# Substitutions in a minibinder against a bacterial L,D-transpeptidase domain

The binder covered a surface made of several loops and two short helical stretches near the target's C-terminus, with exposed hydrophobic side chains lying among charged ones. The target was a bacterial L,D-TPase catalytic domain-containing protein, and the 65-residue minibinder met it with two helices.

Target sequence: MDIHVAKARDGQHYLTWNGASVRCAVGRTGIRLDKREGDGGTPVGAFTLRRVLYRADRLAPPMTGLPVSAISRDDGWCDDPAHPDYNRPVKLPFAASREELWLDRLVYDIIVILGHNDDPPVPGMGSAVFFHLSDADYGPTAGCVAVQLADMLTLLSAAKPGDRMVIAPSPEALAVCDPAGGNGPECLL

Starting binder: SIEEEIEIALDTAYENYELFLDFVEKGDEKKAKKAFKKFKKYARKMFKLRKKEAKQEAKKKKKKN

Computed backbone of the complex, before any changes:
């Protein structure tokens, strides 16, 4: 199935699948066509739901058809565009710039890895764009898409390998787009 | 420069995206589809140029030695 993300006319962002619609948070600079590393934006495109990471110390494994694995304290994600491991998982300590996936905050209690800029990563076109949990108030992200825990669990229970998140600048664009099969920003176009 | 080509392609894509939204609001389906097709064309051009830019930056790093 394709899961759609767009900014609605009410100024909020929504994630829609199988007729269901829930509010989501996106990057602080909105949905961007020309996604760049560090721009705070959520990329336009069709991105495969790759796999699910979760805090096994906080949650039972989510029920899902996607591959699932627990987050370890030493799990990181490289966001240095000059490093050969750019936009890939790494182990800490790590000598280049990276995110840490084990947080005190709850927003990374579930992380769905998206197929954004990963086959292969192109330096500077963005990294660490995940689908994870939002704050209670749907505070903006640095580029990720985020929903409340209950909505995430419901969506994951229906998710299967090959399912995609389709991120478009508006519902009008979603209505006329004919996304090609596959993965990447060009697939929406 | 390639940065200038990227900026032109991106500006052209956004211009056609704004036309698309305007024609949708006016109910002009034919012009809306035409504008959206141009938006897609220039968005694809921008992506191709970004990939070319990344390759050129890799070559510059090799020559720095």
């Amino acid at each position: 199935m394709d899961i759609h993300v767009a900014k609605a006319r009410d100024g909020q962002h929504y994630l829609t699948w199988n007729g269901a619609s829930v509010r989501c948070a996106v990057g602080r600079t909105g949905i961007r066509l020309d996604k760049r590393e560090g721009d705070g934006g959520t990329p336009v495109g069709a991105f495969t739901l790759r796999r699910v990471l979760y805090r096994a110390d906080r949650l039972a494994p989510p029920m899902t058809g996607l591959p699932v694995s627990a987050i370890s304290r030493d799990d990181g994600w490289c966001d240095d565009p000059a490093h050969p491991d750019y936009n890939r998982p790494v182990k800490l300590p790590f000598a280049a710039s990276r995110e840490e996936l084990w947080l005190d905050r709850l927003v990374y209690d579930i992380i769905v890895i998206l197929g954004h800029n990963d086959d292969p990563p192109v330096p500077g076109m963005g990294s660490a764009v995940f689908f994870h949990l939002s704050d209670a108030d749907y505070g903006p992200t640095a580029g990720c898409v985020a929903v409340q825990l209950a909505d995430m669990l419901t969506l994951l229970s229906a998710a299967k390998p090959g399912d995609r998140m389709v991120i478009a600048p508006s519902p009008e664009a979603l209505a006329v787009c004919d996304p090609a099969g596959g993965n990447g920003p060009e697939c929406l176009l | 420069s390639i940065e200038e080509e990227i900026e032109i392609a991106l500006d052209t894509a956004y211009e056609n995206y704004e036309l698309f939204l305007d024609f949708v609001e006016k109910g002009d389906e034919k012009k809306a589809k035409k504008a959206f097709k141009k938006f897609k064309k220039y968005a694809r051009k921008m992506f191709k140029l970004r990939k070319k830019e990344a390759k050129q930056e890799a070559k510059k790093k090799k020559k720095k030695n």

All structures and binding changes described here were computational predictions, not experimental observations. Each design was made from the best design so far, and its substitutions were carried forward only where stated.

## 1. Tyr14Lys and Phe36Leu

Binder Tyr14, on helix 1, rested on target Leu33, while Phe36, on helix 2, covered target Ala173, Val176 and Cys177. The short version for this pair: likely worse binding. Lys14 made no steady contact, Leu36 reached only Val176, and binder Phe20 lost Ala173. Reduced hydrophobic coverage at either site could have been responsible.

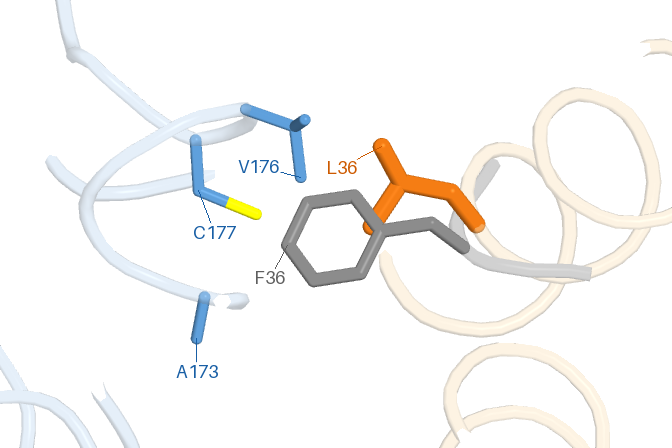
Phe36Leu beside target Ala173, Val176 and Cys177, with the old side chain gray, the new one orange and target residues blue. Dashes in these pictures mark polar contacts in a single prediction; the description keeps to bonds found in a majority of the models.

## 2. Arg44Asn and Met46Asn

On helix 2, Arg44 touched target Leu189 and hydrogen-bonded to its backbone, while Met46 lay against target Leu33 and Asp34. The substitutions were expected to weaken the complex. Asn44 preserved the old contacts, but Asn46 only grazed Asp34, perhaps being too short. Binder Phe47 lost Leu33 and Leu189, and binder Arg50 traded its Asp34 salt bridge for packing and backbone hydrogen bonds.

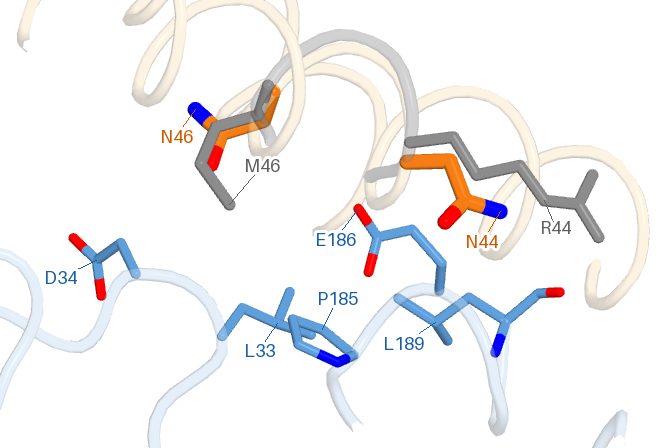
Arg44Asn and Met46Asn near target Leu33, Asp34 and Leu189.

## 3. Phe36Met and Lys51Phe

Phe36 covered target Ala173, Val176 and Cys177, and Lys51, further along helix 2, formed a salt bridge with target Glu186. In predicted binding, the advantage went to the best design so far. Met36 kept only Val176, and binder Phe20 lost Ala173 and Val176. Phe51 exchanged the salt bridge for target Val122 and Met125, which apparently did not offset the losses.

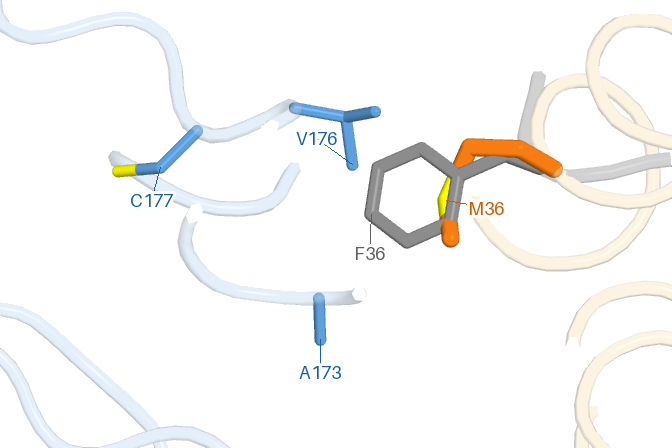
Phe36Met beside target Ala173, Val176 and Cys177.

## 4. Phe20Tyr, Met46Tyr and Arg50Lys

Phe20, on helix 1, lay across target Glu172, Ala173 and Val176. On helix 2, Met46 touched target Leu33 and Asp34, while Arg50 paired with Asp34 and leaned on target Arg36 and Met125. The predicted effect on binding was strongly negative. The binder could not be placed reliably, so no contacts were available to explain the loss.

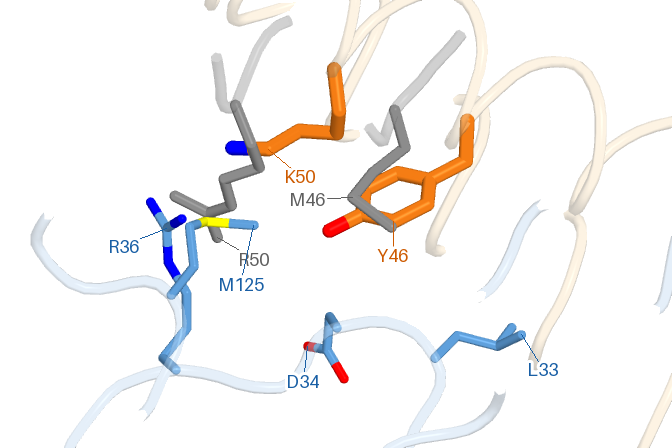
Arg50Lys and Met46Tyr with target Leu33, Asp34, Arg36 and Met125.

## 5. Ala43Glu and Met46Phe

Ala43, on helix 2, sat against target Leu33 and Leu189, and Met46 against Leu33 and Asp34. In short, binding was predicted to be much worse. No dependable arrangement of the complex emerged. A carboxylate pushed between leucines would plausibly be costly, though the rigid ring at position 46 may also have interfered.

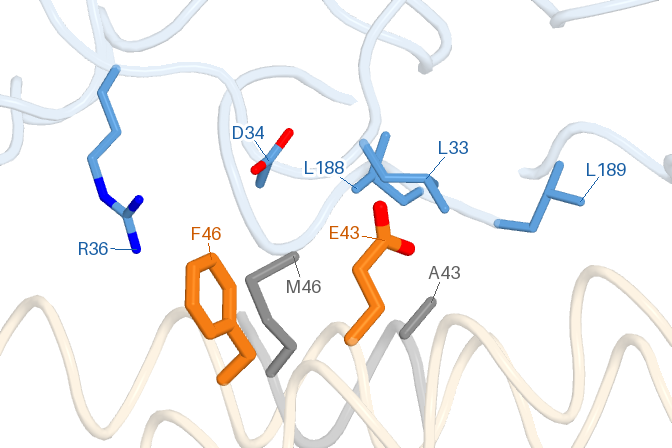
Ala43Glu and Met46Phe near target Leu33, Asp34 and Leu189.

## 6. Phe20Leu, Lys40Arg and Phe47Tyr

Phe20 covered target Glu172, Ala173 and Val176. On helix 2, Lys40 touched target Leu189, and Phe47 spanned target Leu33, Met125, Pro185, Glu186 and Leu189. This combination was expected to loosen the complex. Arg40 retained Leu189, but Leu20 kept only Val176 and Tyr47 lost both leucines. Thinner nonpolar packing seemed the likeliest cause.

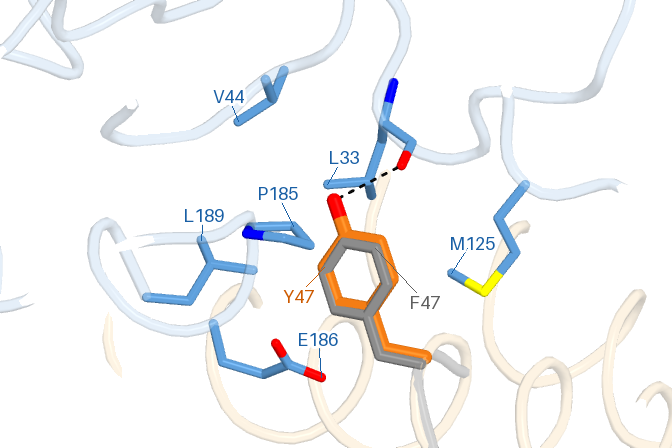
Phe47Tyr among target Leu33, Met125, Pro185, Glu186 and Leu189.

## 7. Leu10Phe, Tyr17Trp and Met46His

Leu10, on helix 1, and Met46 both touched target Leu33 and Asp34. Tyr17, also on helix 1, lay on target Pro169 and hydrogen-bonded to Ser170. The best design so far held a large advantage in predicted binding. The variant's position on the target was uncertain. Bulkier or stiffer side chains may have crowded these loops, but none was tested alone.

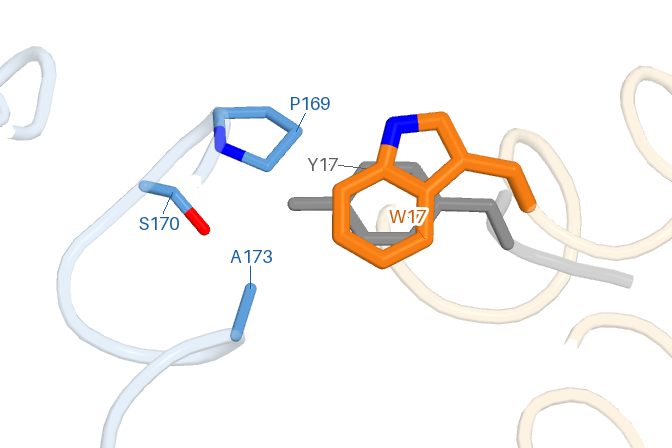
Tyr17Trp beside target Pro169, Ser170 and Ala173.

## 8. Met46Tyr, Phe47Met and Arg50Lys

Met46 and Phe47 shared target Leu33, Phe47 and Arg50 shared target Met125, and Arg50 formed the salt bridge to target Asp34. The computed effect on binding was sharply negative. The complex had no trustworthy geometry. Design 4 also contained Met46Tyr and Arg50Lys, which cast suspicion on those substitutions without separating them.

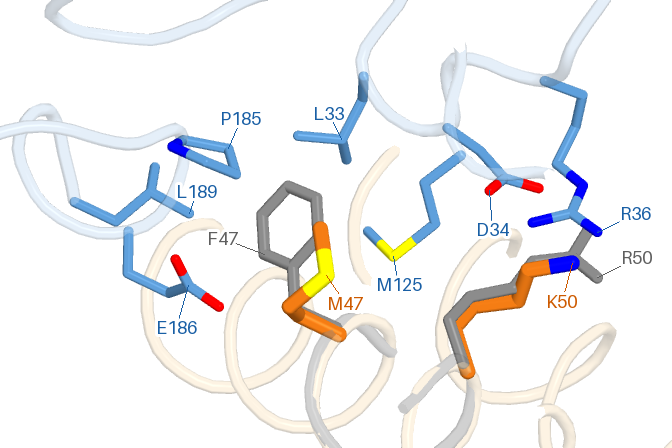
Phe47Met and Arg50Lys, laid onto the earlier design's pose, near target Leu33, Asp34, Met125 and Leu189.

## 9. Phe36Trp, Phe47Tyr and Arg50Lys

Phe36 covered the target helix around Val176, Phe47 reached target Leu33 and Leu189 among others, and Arg50 paired with target Asp34. The short version: likely much worse binding. Trp36 kept the old contacts, Tyr47 again lost both leucines, and Lys50 replaced the salt bridge with hydrogen bonds to the backbone of target Asp34 and Lys35. The added hydroxyl at position 47 may have suited the leucine surface poorly.

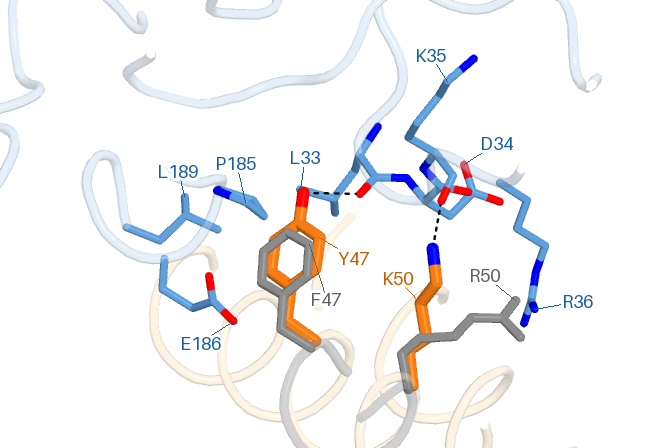
Phe47Tyr and Arg50Lys with target Leu33, Asp34, Lys35 and Leu189.

## 10. Ala13Leu and Glu53Leu

Ala13, on helix 1, only brushed target Leu33, as Glu53, on helix 2, did target Arg36. The pair was expected to weaken the complex greatly. Leu13 gained Leu33, but binder Leu10 and Tyr14 lost it, suggesting that the larger side chain displaced its neighbours. Leu53 found no lasting partner, and binder Phe39 lost target Leu189.

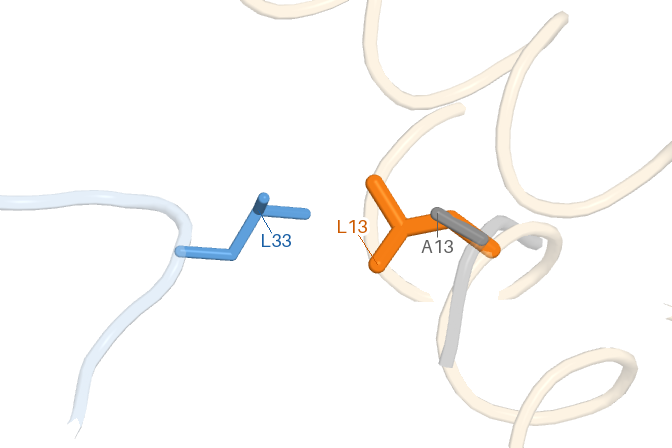
Ala13Leu beside target Leu33.

## 11. Ala13Leu and Phe20Tyr

Ala13 lay at the edge of target Leu33, and Phe20 on target Glu172, Ala173 and Val176. Predicted binding favored the best design so far by a wide margin. No reliable placement was found. Each substitution had already appeared in a design that fared very poorly, so either could have contributed.

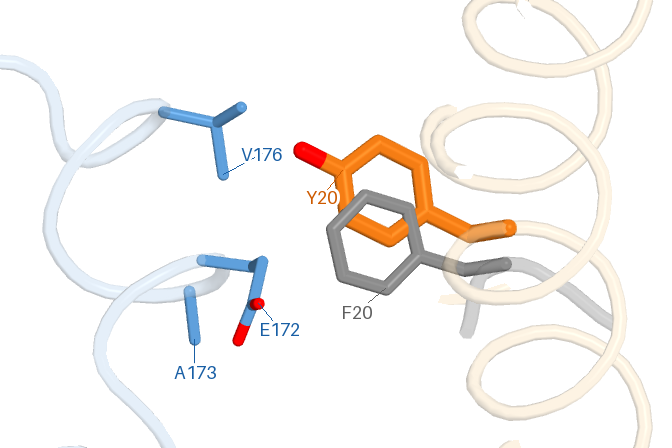
Phe20Tyr beside target Glu172, Ala173 and Val176.

## 12. Arg50Gln and Glu53Gln

Arg50 paired with target Asp34 but also sat near the like-charged target Arg36, which Glu53 scarcely reached. The modelled effect on binding was negative. Gln50 hydrogen-bonded to the Asp34 backbone and retained Arg36 and Met125, while Gln53 stayed peripheral. Relieving the repulsion apparently did not repay the loss of the charged side chains.

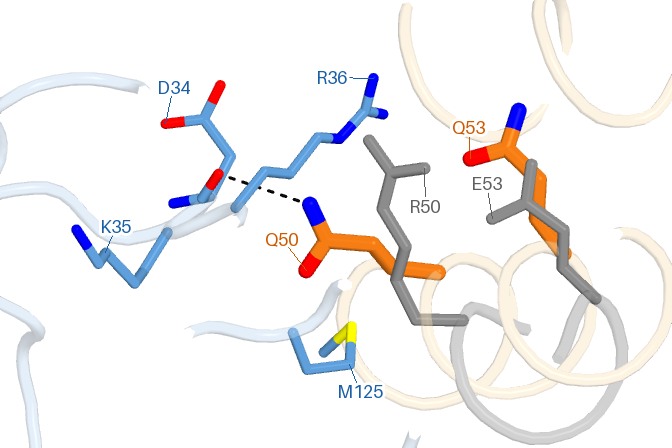
Arg50Gln and Glu53Gln with target Asp34, Lys35, Arg36 and Met125.

## 13. Ala13Phe, Phe20Ile and Phe36Trp

Ala13 grazed target Leu33, while Phe20 and Phe36 shared target Ala173 and Val176. In brief, far poorer binding was predicted. The binder's placement was unresolved. Crowding at position 13 would fit the earlier leucine variants, although the other substitutions could not be cleared.

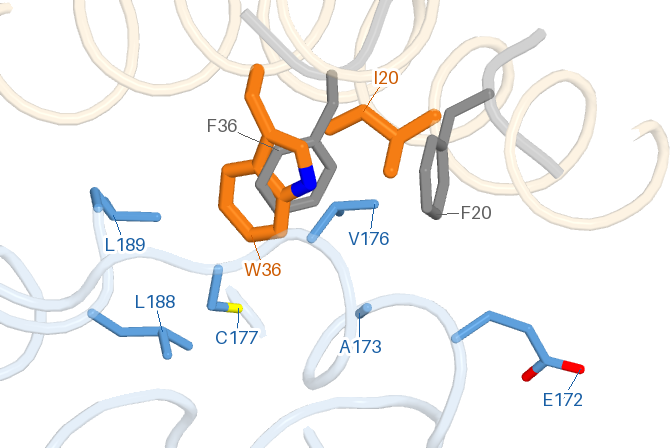
Phe36Trp and Phe20Ile near target Glu172, Ala173, Val176 and Cys177.

## 14. Tyr17His and Lys51Ile

Tyr17 rested on target Pro169 and hydrogen-bonded to Ser170, and Lys51 paired with target Glu186. These substitutions were expected to strengthen the complex, and both were carried forward. His17 kept the same contacts with a smaller ring. Ile51 gave up the salt bridge to lie against target Met125, and binder Tyr14 gained a hydrogen bond to the target Leu33 backbone.

Those gains may have outweighed an exposed ion pair, even though binder Phe39 and Phe47 lost target Leu189 and Phe47 also lost Leu33. Neither substitution could be credited alone.

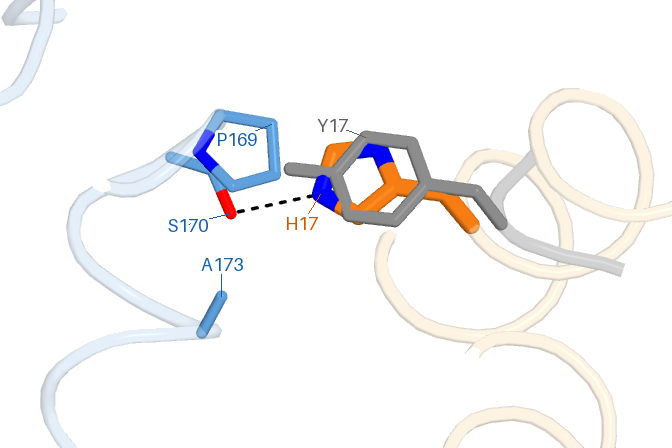
Tyr17His beside target Pro169, Ser170 and Ala173.

## 15. Tyr14Ile, Phe39Gln and Arg50Phe

Tyr14 and Phe39, the latter on helix 2, both touched target Leu33, with Tyr14 also bonding to its backbone. Arg50 paired with target Asp34. The best design so far was well ahead in predicted binding. The variant had no credible docked arrangement, possibly because so much of the hold on that loop was altered at once.

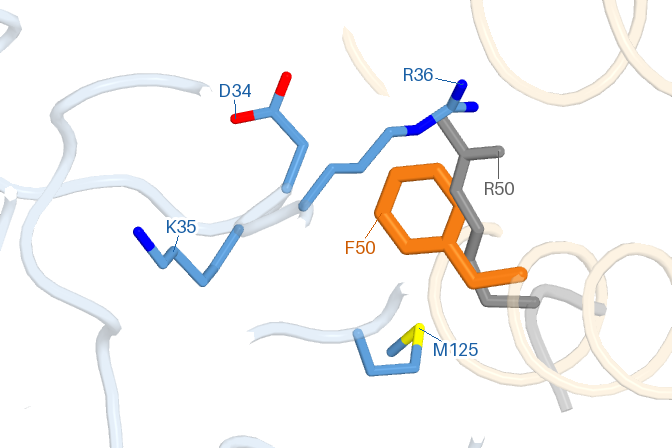
Arg50Phe among target Asp34, Lys35, Arg36 and Met125.

## 16. Tyr14Val and His17Ser

Tyr14 held target Leu33, and His17 held target Pro169 and Ser170. The predicted effect on binding was negative. Neither replacement kept a steady contact, probably for lack of reach. Binder Phe39 and Phe47 recovered their earlier leucine contacts, though Phe47 lost target Met125.

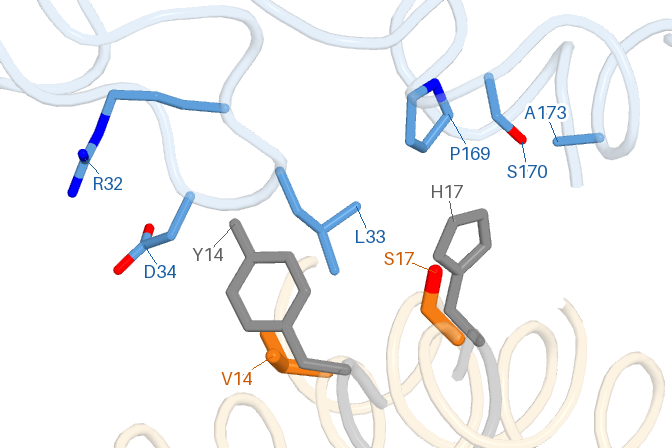
Tyr14Val and His17Ser near target Leu33, Pro169 and Ser170.

## 17. Glu7Lys, Lys40Arg and Met46Gln

Glu7, on helix 1, had no stable target contact. Lys40 touched target Leu189, and Met46 touched target Leu33 and Asp34. The short version: likely better binding, so all three were carried forward. Arg40 hydrogen-bonded to the backbone of target Glu186 and touched Cys187, Gln46 bonded to the Leu33 backbone, and Lys7 remained unengaged.

Binder Arg50 also bonded to the Leu33 backbone, losing its salt bridge, while binder Phe39 gained target Pro169 and Phe47 regained Leu189. The backbone bonds plausibly helped, but no substitution was isolated, and Lys40Arg had not made its bond in design 6.

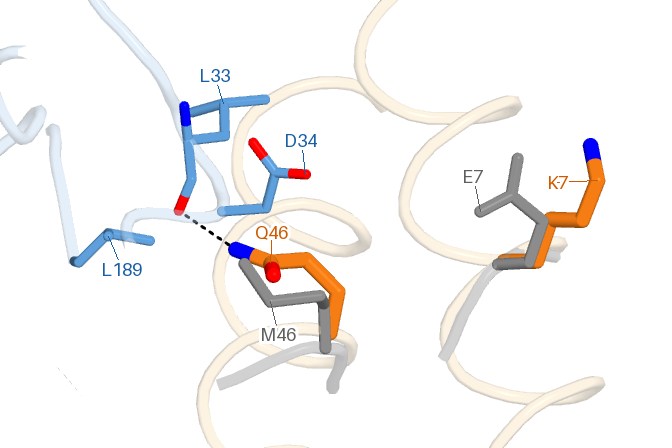
Met46Gln and Glu7Lys with target Leu33, Asp34 and Leu189.

## 18. Ala54Asn and Lys63Leu

Late in helix 2, Ala54 skimmed target Val122 and Pro123, and Lys63 had no regular partner. The pair was expected to weaken the complex substantially. Asn54 touched target Val122 and Met125 and bonded to the Pro123 backbone, while Leu63 stayed free. Target Leu189 lost binder Phe47 but gained Arg40, Ala43 and Arg44. These contacts did not explain so large a drop.

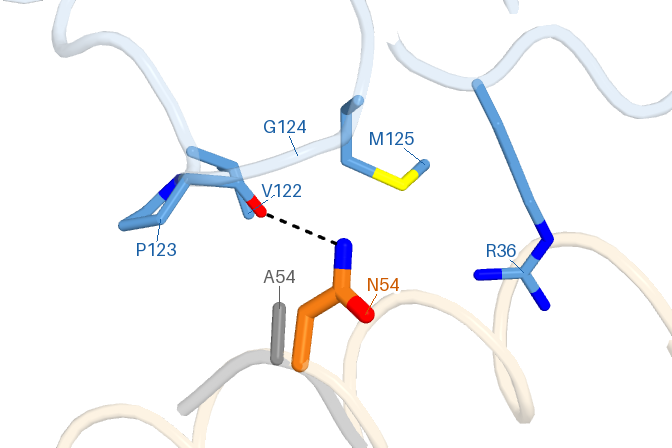
Ala54Asn beside target Val122, Pro123 and Met125.

## The final design and what the target favored

Design 17 was the best overall, carrying Glu7Lys, Tyr17His, Lys40Arg, Met46Gln and Lys51Ile. It was predicted to bind far better than the starting binder, with a confidently modelled interface.

Final binder: SIEEEIKIALDTAYENHELFLDFVEKGDEKKAKKAFKKFRKYARKQFKLRIKEAKQEAKKKKKKN

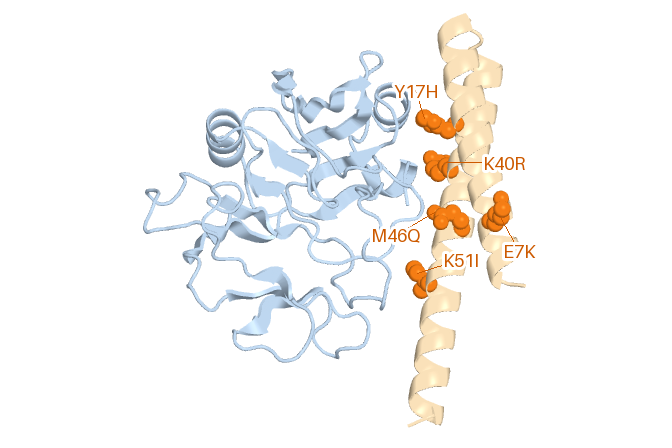
The whole final complex, with the target pale blue, the binder pale orange and side chains that differ from the start as orange spheres.

The predictions favored a binder that surrounded target Leu33 with Leu10, Tyr14, Phe39 and Ala43, and offered that loop's backbone hydrogen bonds from Tyr14, Gln46 and Arg50. On the target helix around Ala173 and Val176, they favored phenylalanines at binder positions 20 and 36. Binder position 17 suited a hydrogen-bonding ring against target Pro169 and Ser170. Nonpolar Phe47 and Ile51 covered target Met125, and the long Arg40 and Arg44 reached the target's C-terminal backbone.

Designs fared worse with bulk at binder position 13, a charge at 43, rings at 46, short side chains at 14 and 17, or any tested replacement of Phe20, Phe36, Phe47 or Arg50. Because substitutions always came in groups, these cautions remained inferences. Overall, the predictions favored hydrophobic coverage bordered by backbone hydrogen bonds, even at the cost of the original salt bridges.